Designing a nanobody against a two-component response regulator

The surface we are looking at is a stretch of beta strand, with the loops and helices around it, on a two-component system response regulator from the Bacteroidota/Chlorobiota group. It offers a mixture of hydrophobic side chains, charged groups and exposed backbone, and our binder, a nanobody, lies across it. Every structure and every effect on binding described here is predicted by computation, not measured.

The target sequence: MKPGSRILIVDDNDDFRFMLATALQNHGYLVTEAADGEEALTKLKTTNNDMAIVDLDMPKLNGLALSKKVKDAAPDFPIIMVTGYAQFYSAAEILSVGVDAFLQKPVPMEKLLDVINRM

The starting nanobody: QVQLQESGGGLVQAGGSLRLSCAASGTIIFIVAMGWYRQAPGKERELVASISISGITYYADSVKGRFTISRDNAKNTVYLQMNSLKPEDTAVYYCAVKAFTASDPYIATRYWGQGTQVTVSS

This is the structural model for those sequences.
């Protein structure tokens, strides 16, 4: 993804989401934010986003279910999944959704930017 | 490492058919998508068809209705059935696989075959 691309951030942690949005904006990205999977689906319908960064464990529609819905409708839409709770899911469960990257929190900003640039 | 073995290219007259195959092997953890690209001399490589892990297909407008992509998950193999071939279909066809591998298990990377020549004579 090149600077000027729009990245949707989906994470129920307000502090982490704010920090991540600020960092991406400082690197030239446009940012759309959602606090849960249902809000994310609404934002994907009403705003043009080029990719998403999705937290796995969220209330209502979790990141796995959200990512599956998005990938079933748009298989080429890039999704980076991020989680602090990887031990509750097998790698097979996560990868079978079709996400483009999977990162465990805490995610160094340098690594996240490298993954974004490779999308 | 990932190895892609392409086959099925060759010379065919306009209106004919070819079936391309590509088998993926190596240190693959998980294949997310498979597809075919083509590159004619002096042109950029273009996506021809792709198929996702869930079976969702994409086709370039220039090949819709003539080409069919399919996959065999048990064999890690993708196929491209090319019918009603035209001279403008002449290109090197590349298999592409997007996969998580042992060497890079955190990001799905696109891997390329060496290409197979398809030549359609008028």
């Amino acid at each position: 993804m090149k600077p000027g691309s729009r990245i949707l951030i989906v994470d129920d942690n307000d502090d982490f989401r704010f920090m991540l949005a600020t960092a991406l904006q400082n690197h030239g990205y446009l940012v759309t934010e959602a606090a849960d999977g249902e809000e994310a689906l609404t934002k994907l319908k009403t705003t043009n986003n080029d990719m998403a960064i999705v937290d796995l464990d969220m209330p209502k529609l979790n990141g796995l279910a959200l990512s599956k819905k998005v990938k079933d409708a748009a298989p080429d839409f890039p999704i980076i999944m991020v989680t602090g709770y990887a031990q509750f899911y097998s790698a097979a469960e996560i990868l079978s959704v079709g996400v483009d990257a999977f990162l465990q929190k805490p995610v160094p900003m340098e690594k996240l930017l490298d993954v974004i640039n490779r999308m | 490492q990932v190895q892609l073995q392409e086959s099925g290219g060759g010379l065919v007259q306009a209106g004919g058919s070819l079936r391309l195959s590509c088998a993926a092997s190596g240190t693959i953890i998980f294949i997310v998508a498979m597809g075919w690209y083509r590159q004619a001399p002096g042109k950029e490589r273009e996506l021809v068809a792709s198929i996702s892990i869930s079976g969702i297909t994409y086709y370039a407008d220039s090949v819709k209705g003539r080409f069919t992509i399919s996959r065999d998950n048990a064999k890690n193999t993708v196929y491209l059935q090319m019918n009603s071939l035209k001279p403008e279909d002449t290109a090197v066809y590349y298999c592409a696989v997007k996969a998580f591998t042992a060497s890079d298990p955190y990001i799905a990377t696109r891997y390329w075959g060496q290409g197979t020549q398809v030549t359609v004579s008028s």

Residues are numbered sequentially along each chain, not by an antibody scheme. At the start, the binder's CDR1 loop sits at target Leu95, Ser96 and Gly98, and CDR2 reaches target Pro75. CDR3 runs along target Asp100 to Phe102 and on to the helix carrying Arg118, with salt bridges from binder Lys98 to target Asp100 and from binder Asp104 to target Arg118. Each trial edits the current lead, the best design so far, and is judged against it.

Trial 1. We begin in CDR1 with Phe30Leu, and by the model the variant is less likely to bind. The binder's phenylalanine rests against target Leu95 and Ser96, whereas with leucine the nanobody cannot be placed reliably. Leucine is also hydrophobic, so the ring's breadth or shape may be what matters. Phe30 stays.

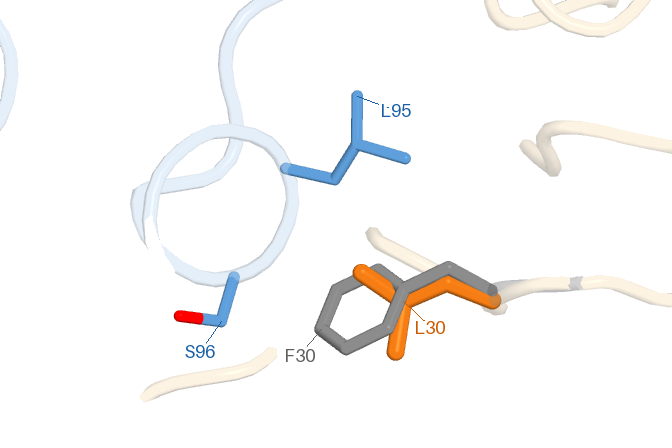
Phe30Leu beside target Leu95 and Ser96, with the old side chain gray, the new one orange and the target's residues blue. In every panel, a dashed line is a polar contact in that particular model; some don't hold up in repeat predictions, and the text doesn't count them.

Trial 2. Ile107Met, in CDR3, leaves the predicted chance of binding about where it was. Methionine meets the same target residues as isoleucine: Ala101, Val115, Arg118 and Met119. This largely nonpolar patch seems to accept a flexible chain as readily as a branched one. The current lead is unchanged.

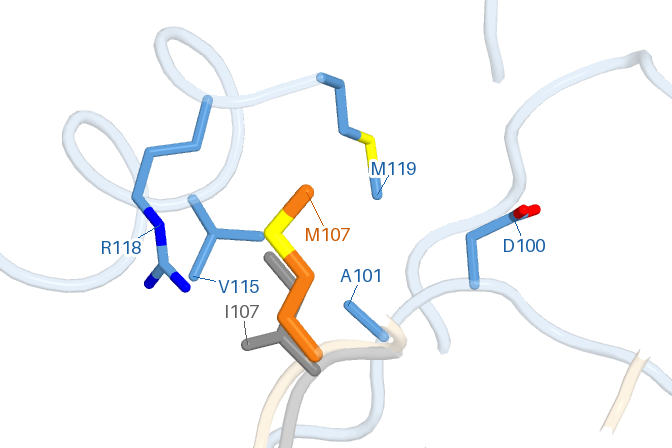
Ile107Met with target Ala101, Val115, Arg118 and Met119.

Trial 3. With Phe100Tyr, also in CDR3, the model finds binding about equally likely. The binder's phenylalanine lies against target Leu95, Asp100 and Ala101. Tyrosine loses the Asp100 contact but hydrogen-bonds to the backbone of target Val99 and Ala101. Those bonds may only repay the cost of taking a hydroxyl out of water, and Phe100 is kept.

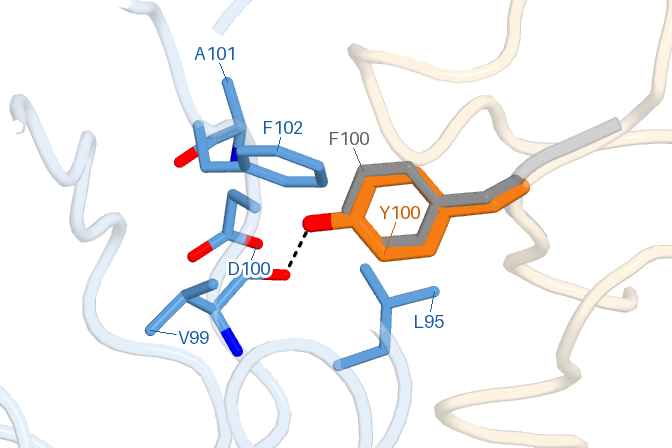
Binder Phe100Tyr among target Leu95, Val99, Asp100 and Ala101.

Trial 4. Back in CDR1, Val32Tyr makes the nanobody far less likely to bind, by the model. Valine sits against target Gly98, and the tyrosine variant has no dependable placement. Glycine has no side chain, so the binder approaches the target's backbone directly here, probably leaving too little room for a ring. The replacement is dropped.

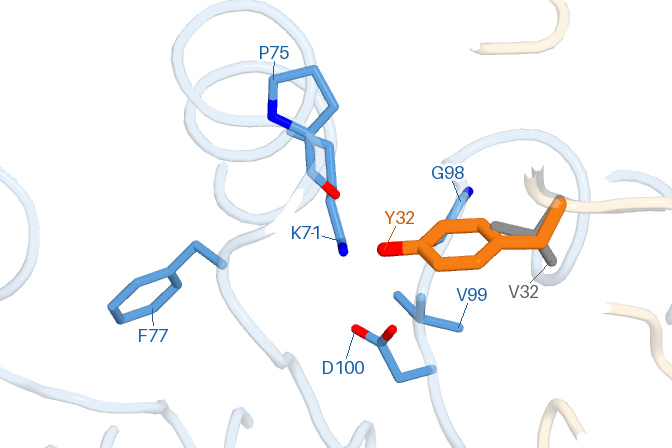
Val32Tyr laid onto the earlier design's pose, near target Lys71, Pro75, Gly98, Val99 and Asp100.

Trial 5. Phe30Leu and Ile107Leu come together, and the pair is predicted to be less likely to bind. The original side chains touch the target around Leu95 and Val115 respectively, but the variant's position is too uncertain to read new contacts. The result resembles Phe30Leu alone, which suggests that replacement is enough to explain it. Neither is kept.

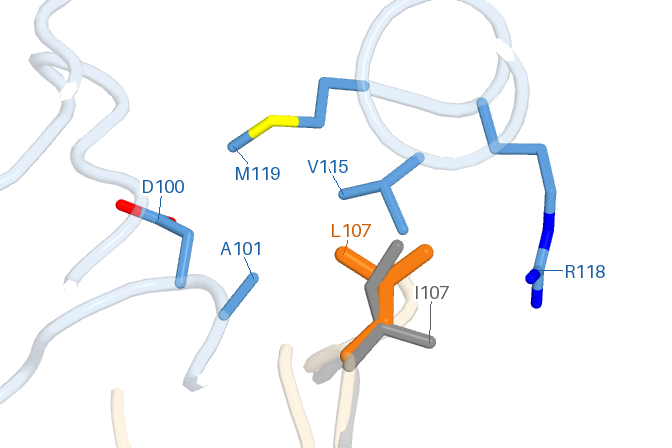
Ile107Leu with target Ala101, Val115, Arg118 and Met119.

Trial 6. Next is Val32Asn, which the model makes more likely to bind. Asparagine preserves valine's contact with target Gly98 and adds hydrogen bonds to the backbone of Gly98 and Val99. A compact amide plausibly fits where tyrosine would not, while satisfying polar groups that valine can only cover. This design becomes the current lead.

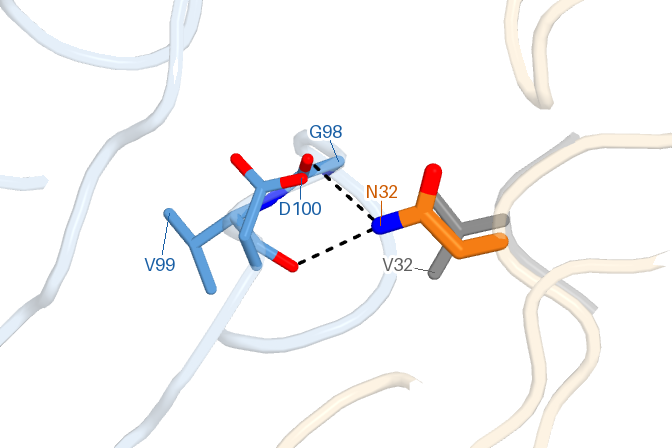
Val32Asn beside target Gly98, Val99 and Asp100.

Trial 7. After Phe30Pro, modelled binding is far less likely. Proline holds on to target Leu95 but loses Ser96, and the whole nanobody shifts. New contacts appear, including a hydrogen bond from binder Tyr37 to target Asp76, but binder Asn32 loses its bond to target Gly98, and binder Ile56 leaves target Pro75. Proline both removes the aromatic ring and constrains the backbone, and either could unsettle CDR1. We keep Phe30.

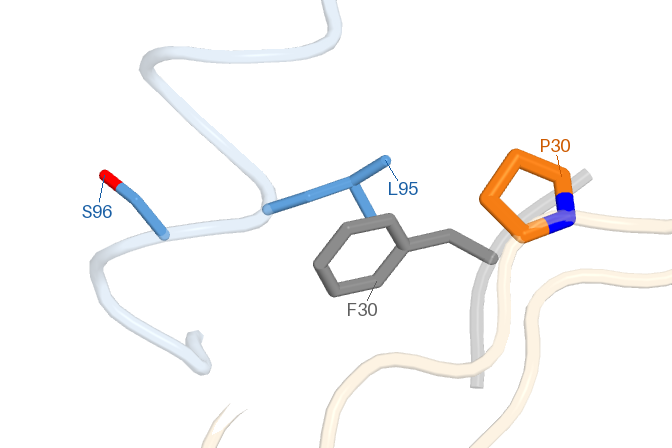
Phe30Pro next to target Leu95 and Ser96.

Trial 8. In CDR2, Ser54Thr and Ile56Gly together give a design more likely to bind, by the model. Serine only grazes target Asp72, while threonine hydrogen-bonds to it and leans on target Lys68 and Val97. Glycine gives up most of isoleucine's contact with target Asp72 and Pro75. Elsewhere, binder Asn32 and Ser50 gain hydrogen bonds to target Asp100 and Asp76 respectively, and binder Ile53 meets target Ser96, although binder Tyr106 leaves target Leu103. Perhaps the loop settles closer, but we cannot credit either replacement alone. Both enter the current lead.

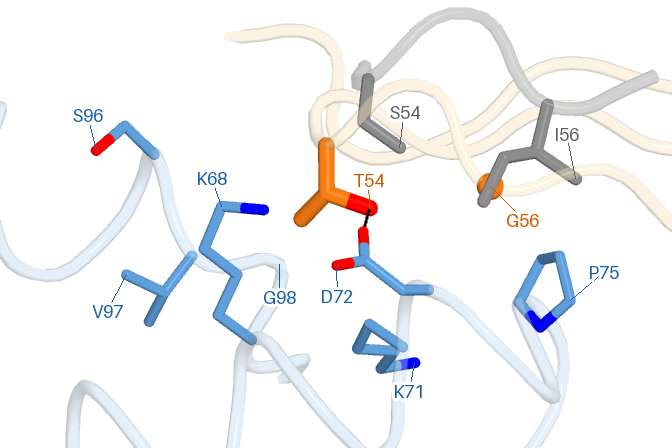
Ser54Thr and Ile56Gly with target Lys68, Asp72, Pro75 and Val97.

Trial 9. Ile107Met returns on this new background, and the prediction is that binding is about as likely as before. Either side chain reaches target Ala101, Val115, Arg118 and Met119, so the changes in CDR2 apparently create no preference here. Isoleucine remains.

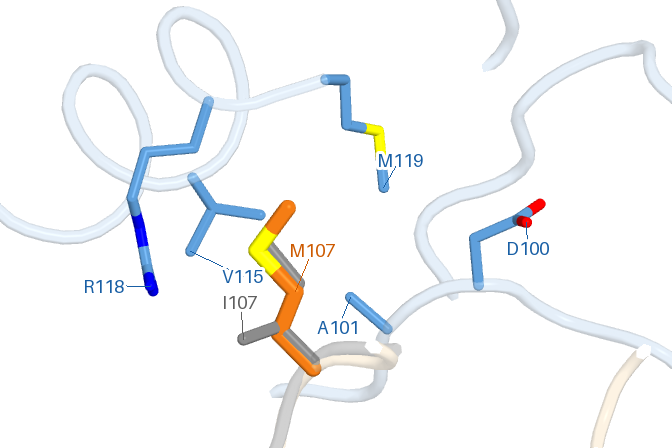
Ile107Met amid target Ala101, Val115, Arg118 and Met119.

Trial 10. The CDR2 replacement Tyr58Asn lowers the modelled likelihood of binding. Both residues touch target Pro75, so the contacts alone do not explain the drop. Aromatic rings often stack well against proline, and a small amide may cover it less effectively. The current lead keeps its tyrosine.

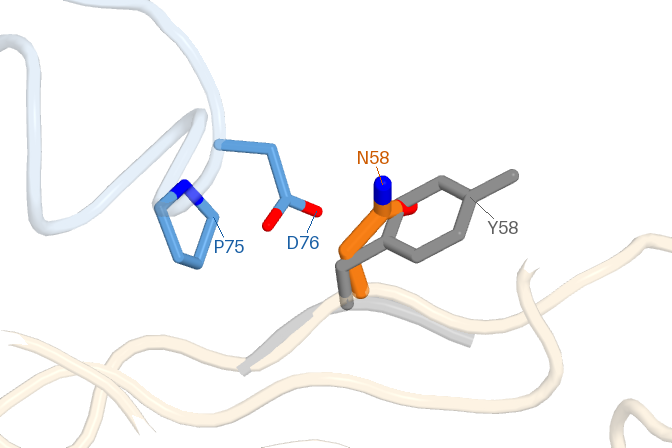
Tyr58Asn near target Pro75 and Asp76.

Trial 11. Ile53Trp, in the same loop, is far less likely to bind according to the model. Tryptophan touches target Ser96 just as isoleucine does, but binder Thr54 parts from target Val97, while binder Arg110 gains a salt bridge with target Asp76. The bulky indole may keep CDR2 from seating properly. Ile53 stays.

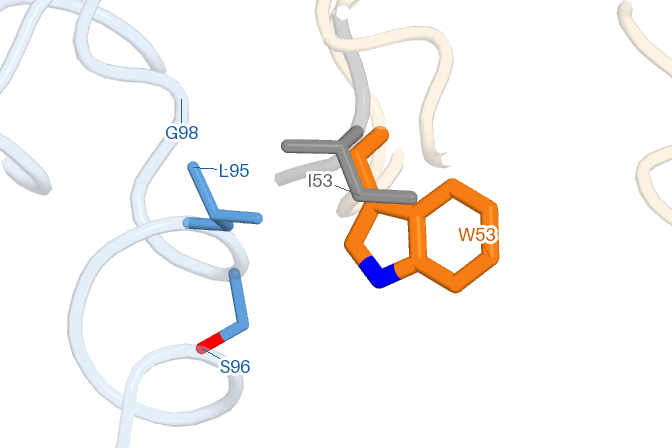
Ile53Trp beside target Leu95, Ser96 and Gly98.

Trial 12. Now Ile107Leu comes alone, and it makes little difference to how likely binding is in the model. Leucine retains target Arg118 and Met119 but no longer reaches Ala101 or Val115. The exact hydrophobic shape seems unimportant here, which supports our reading that Phe30Leu drives the loss in trial 5. The current lead stands.

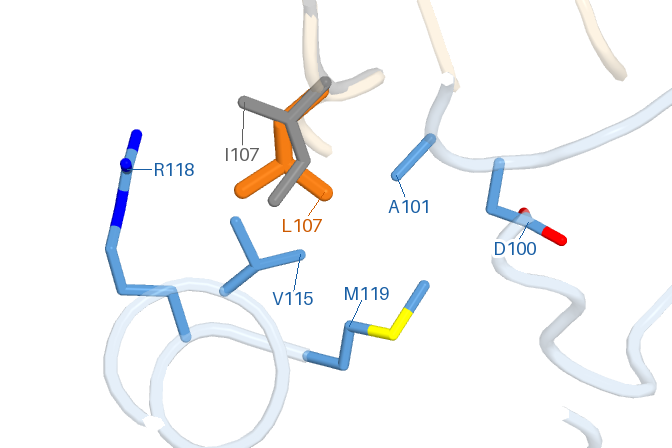
Ile107Leu amid target Ala101, Val115, Arg118 and Met119.

Trial 13. One residue along, Ala108Ile makes predicted binding far less likely. The binder's alanine nestles against target Asp100, and their backbones share a hydrogen bond. With isoleucine, no trustworthy arrangement of the complex emerges. Backbone pairing holds chains close together, so a larger side chain probably cannot fit. Alanine is retained.

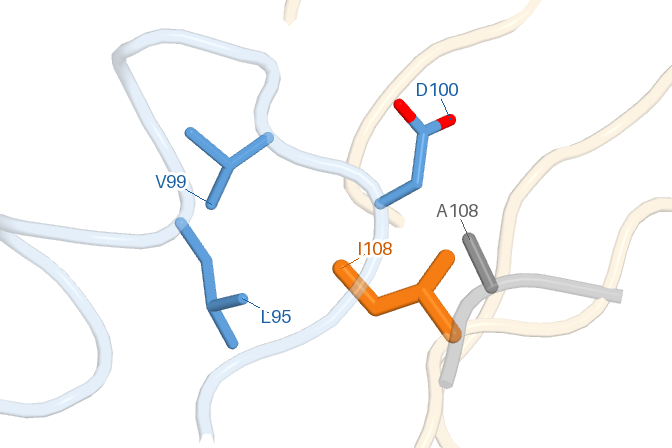
Ala108Ile with target Leu95, Val99 and Asp100.

Trial 14. Arg110Glu reverses a charge in CDR3, and the variant is less likely to bind, by the model. Arginine only brushes target Asp76, and glutamate makes no lasting contact. Binder Asn32 and Ser50 lose their hydrogen bonds to target Asp100 and Asp76, and binder Ser52 leaves target Pro75, though binder Tyr106 regains target Leu103. Repulsion from these aspartates is a reasonable explanation. We keep arginine.

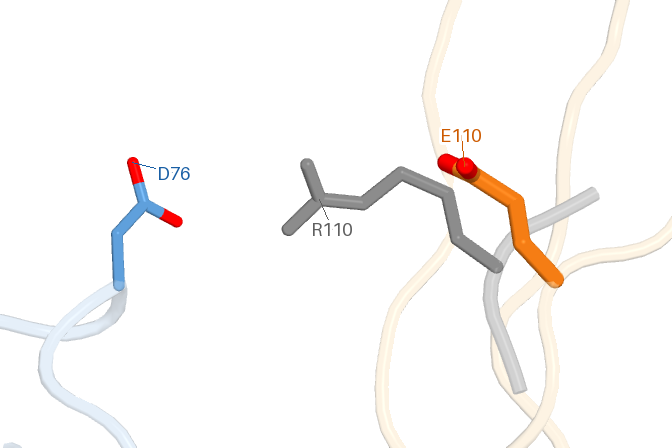
Arg110Glu and target Asp76.

Trial 15. For Ala33Thr, in CDR1, the model says binding is far more likely. Alanine has no consistent contact with the target, and threonine only skims target Pro75 and Asp76. Such light contact does not explain so large an effect, though threonine might fill a small gap or steady the loop beside binder Asn32. It joins the current lead.

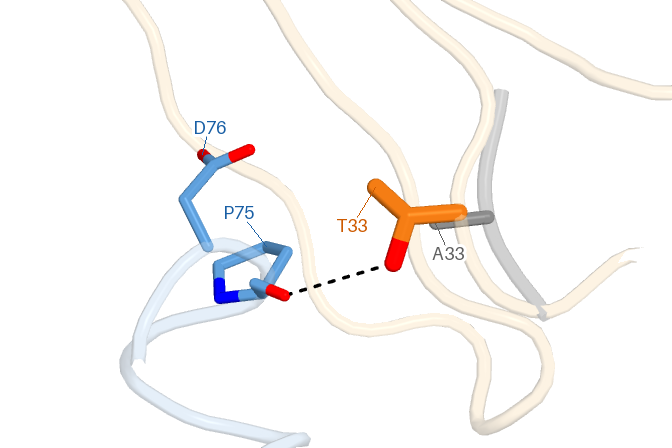
Ala33Thr near target Pro75 and Asp76.

Trial 16. Ala108Arg yields a nanobody that is far less likely to bind, by the model. Where alanine pairs closely with target Asp100, the arginine variant cannot be positioned with any certainty. A positive charge might seem to suit an aspartate, but as with isoleucine, size appears to be the obstacle. Ala108 stays.

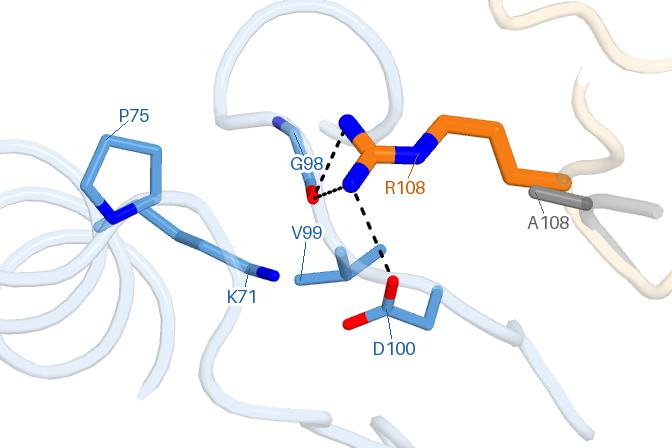
Ala108Arg with target Lys71, Pro75, Gly98, Val99 and Asp100.

Trial 17. Combining Phe30Tyr with Gly56Ala sharply reduces the predicted likelihood of binding. Tyrosine keeps target Leu95 but loses Ser96, and alanine presses on target Asp72, which glycine hardly reaches. Binder Ser52 and Tyr106 also lose their packing against target Pro75 and Phe102 respectively. The added hydroxyl, the added methyl or both may disturb a close fit. Neither is carried forward.

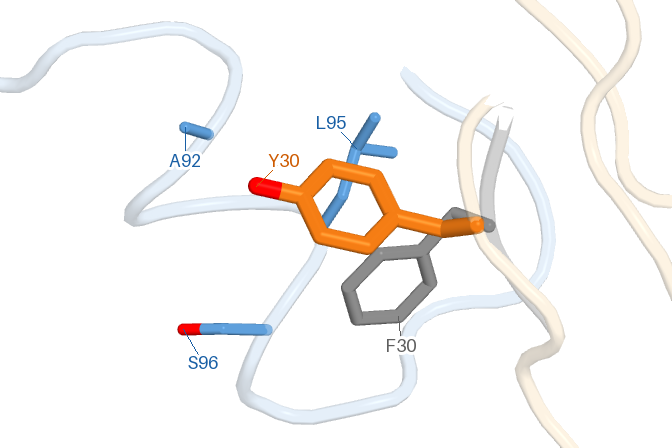
Phe30Tyr beside target Ala92, Leu95 and Ser96.

Trial 18. Tyr58Trp in CDR2 is paired with Phe100Ser in CDR3, and by the model binding becomes far less likely. Tryptophan still meets target Pro75, but serine keeps only a faint touch on target Leu95, giving up Asp100 and Ala101. The nanobody shifts, and among other changes binder Asn32 trades its bonds to target Gly98 and Asp100 for one to the Leu95 backbone. Losing the phenylalanine ring is a plausible cause, but the larger tryptophan could contribute too. Both are discarded.

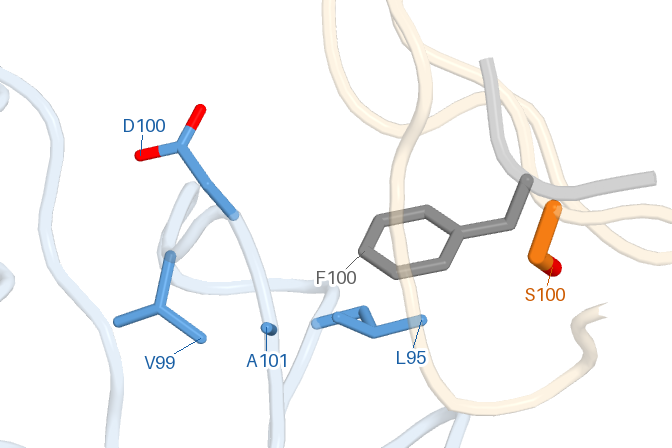
Binder Phe100Ser among target Leu95, Val99, Asp100 and Ala101.

The best design overall carries Val32Asn, Ala33Thr, Ser54Thr and Ile56Gly. By the model it is far more likely to bind than the starting nanobody, and its interface is predicted with confidence.

Its sequence: QVQLQESGGGLVQAGGSLRLSCAASGTIIFINTMGWYRQAPGKERELVASISITGGTYYADSVKGRFTISRDNAKNTVYLQMNSLKPEDTAVYYCAVKAFTASDPYIATRYWGQGTQVTVSS

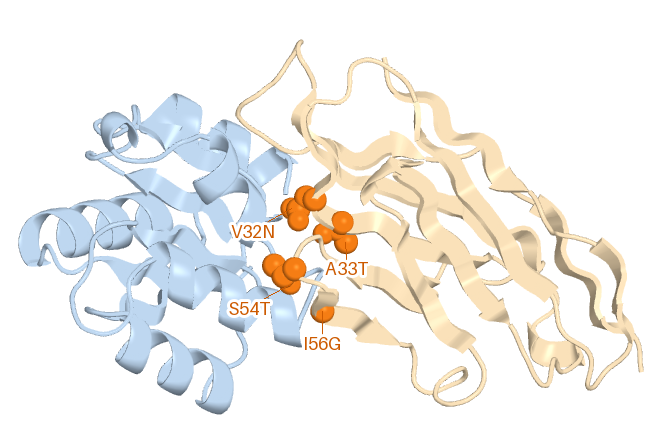
The whole final complex, with the target pale blue, the binder pale orange and the side chains that differ from the start as orange spheres.

So what does this target want from a binder? Around target Leu95, the predictions favor aromatic rings: phenylalanine at binder position 30, and phenylalanine or tyrosine at 100. Along the target's strand, they favor backbone pairing through binder Tyr106 and a small Ala108. The salt bridges from binder Lys98 and Asp104 persist, though no trial tests them, and binder position 107 accepts isoleucine, leucine or methionine.

Facing the target's loops and the nearby helices, the predictions favor compact polar side chains on the binder: asparagine at 32 to bond with exposed backbone, threonine at 33, and threonine at 54 together with glycine at 56. They also favor keeping binder Tyr58 against target Pro75. What they advise against is bulk at binder positions 32, 53 and 108, leucine or proline at 30, and a negative charge at 110, near the target's Asp76.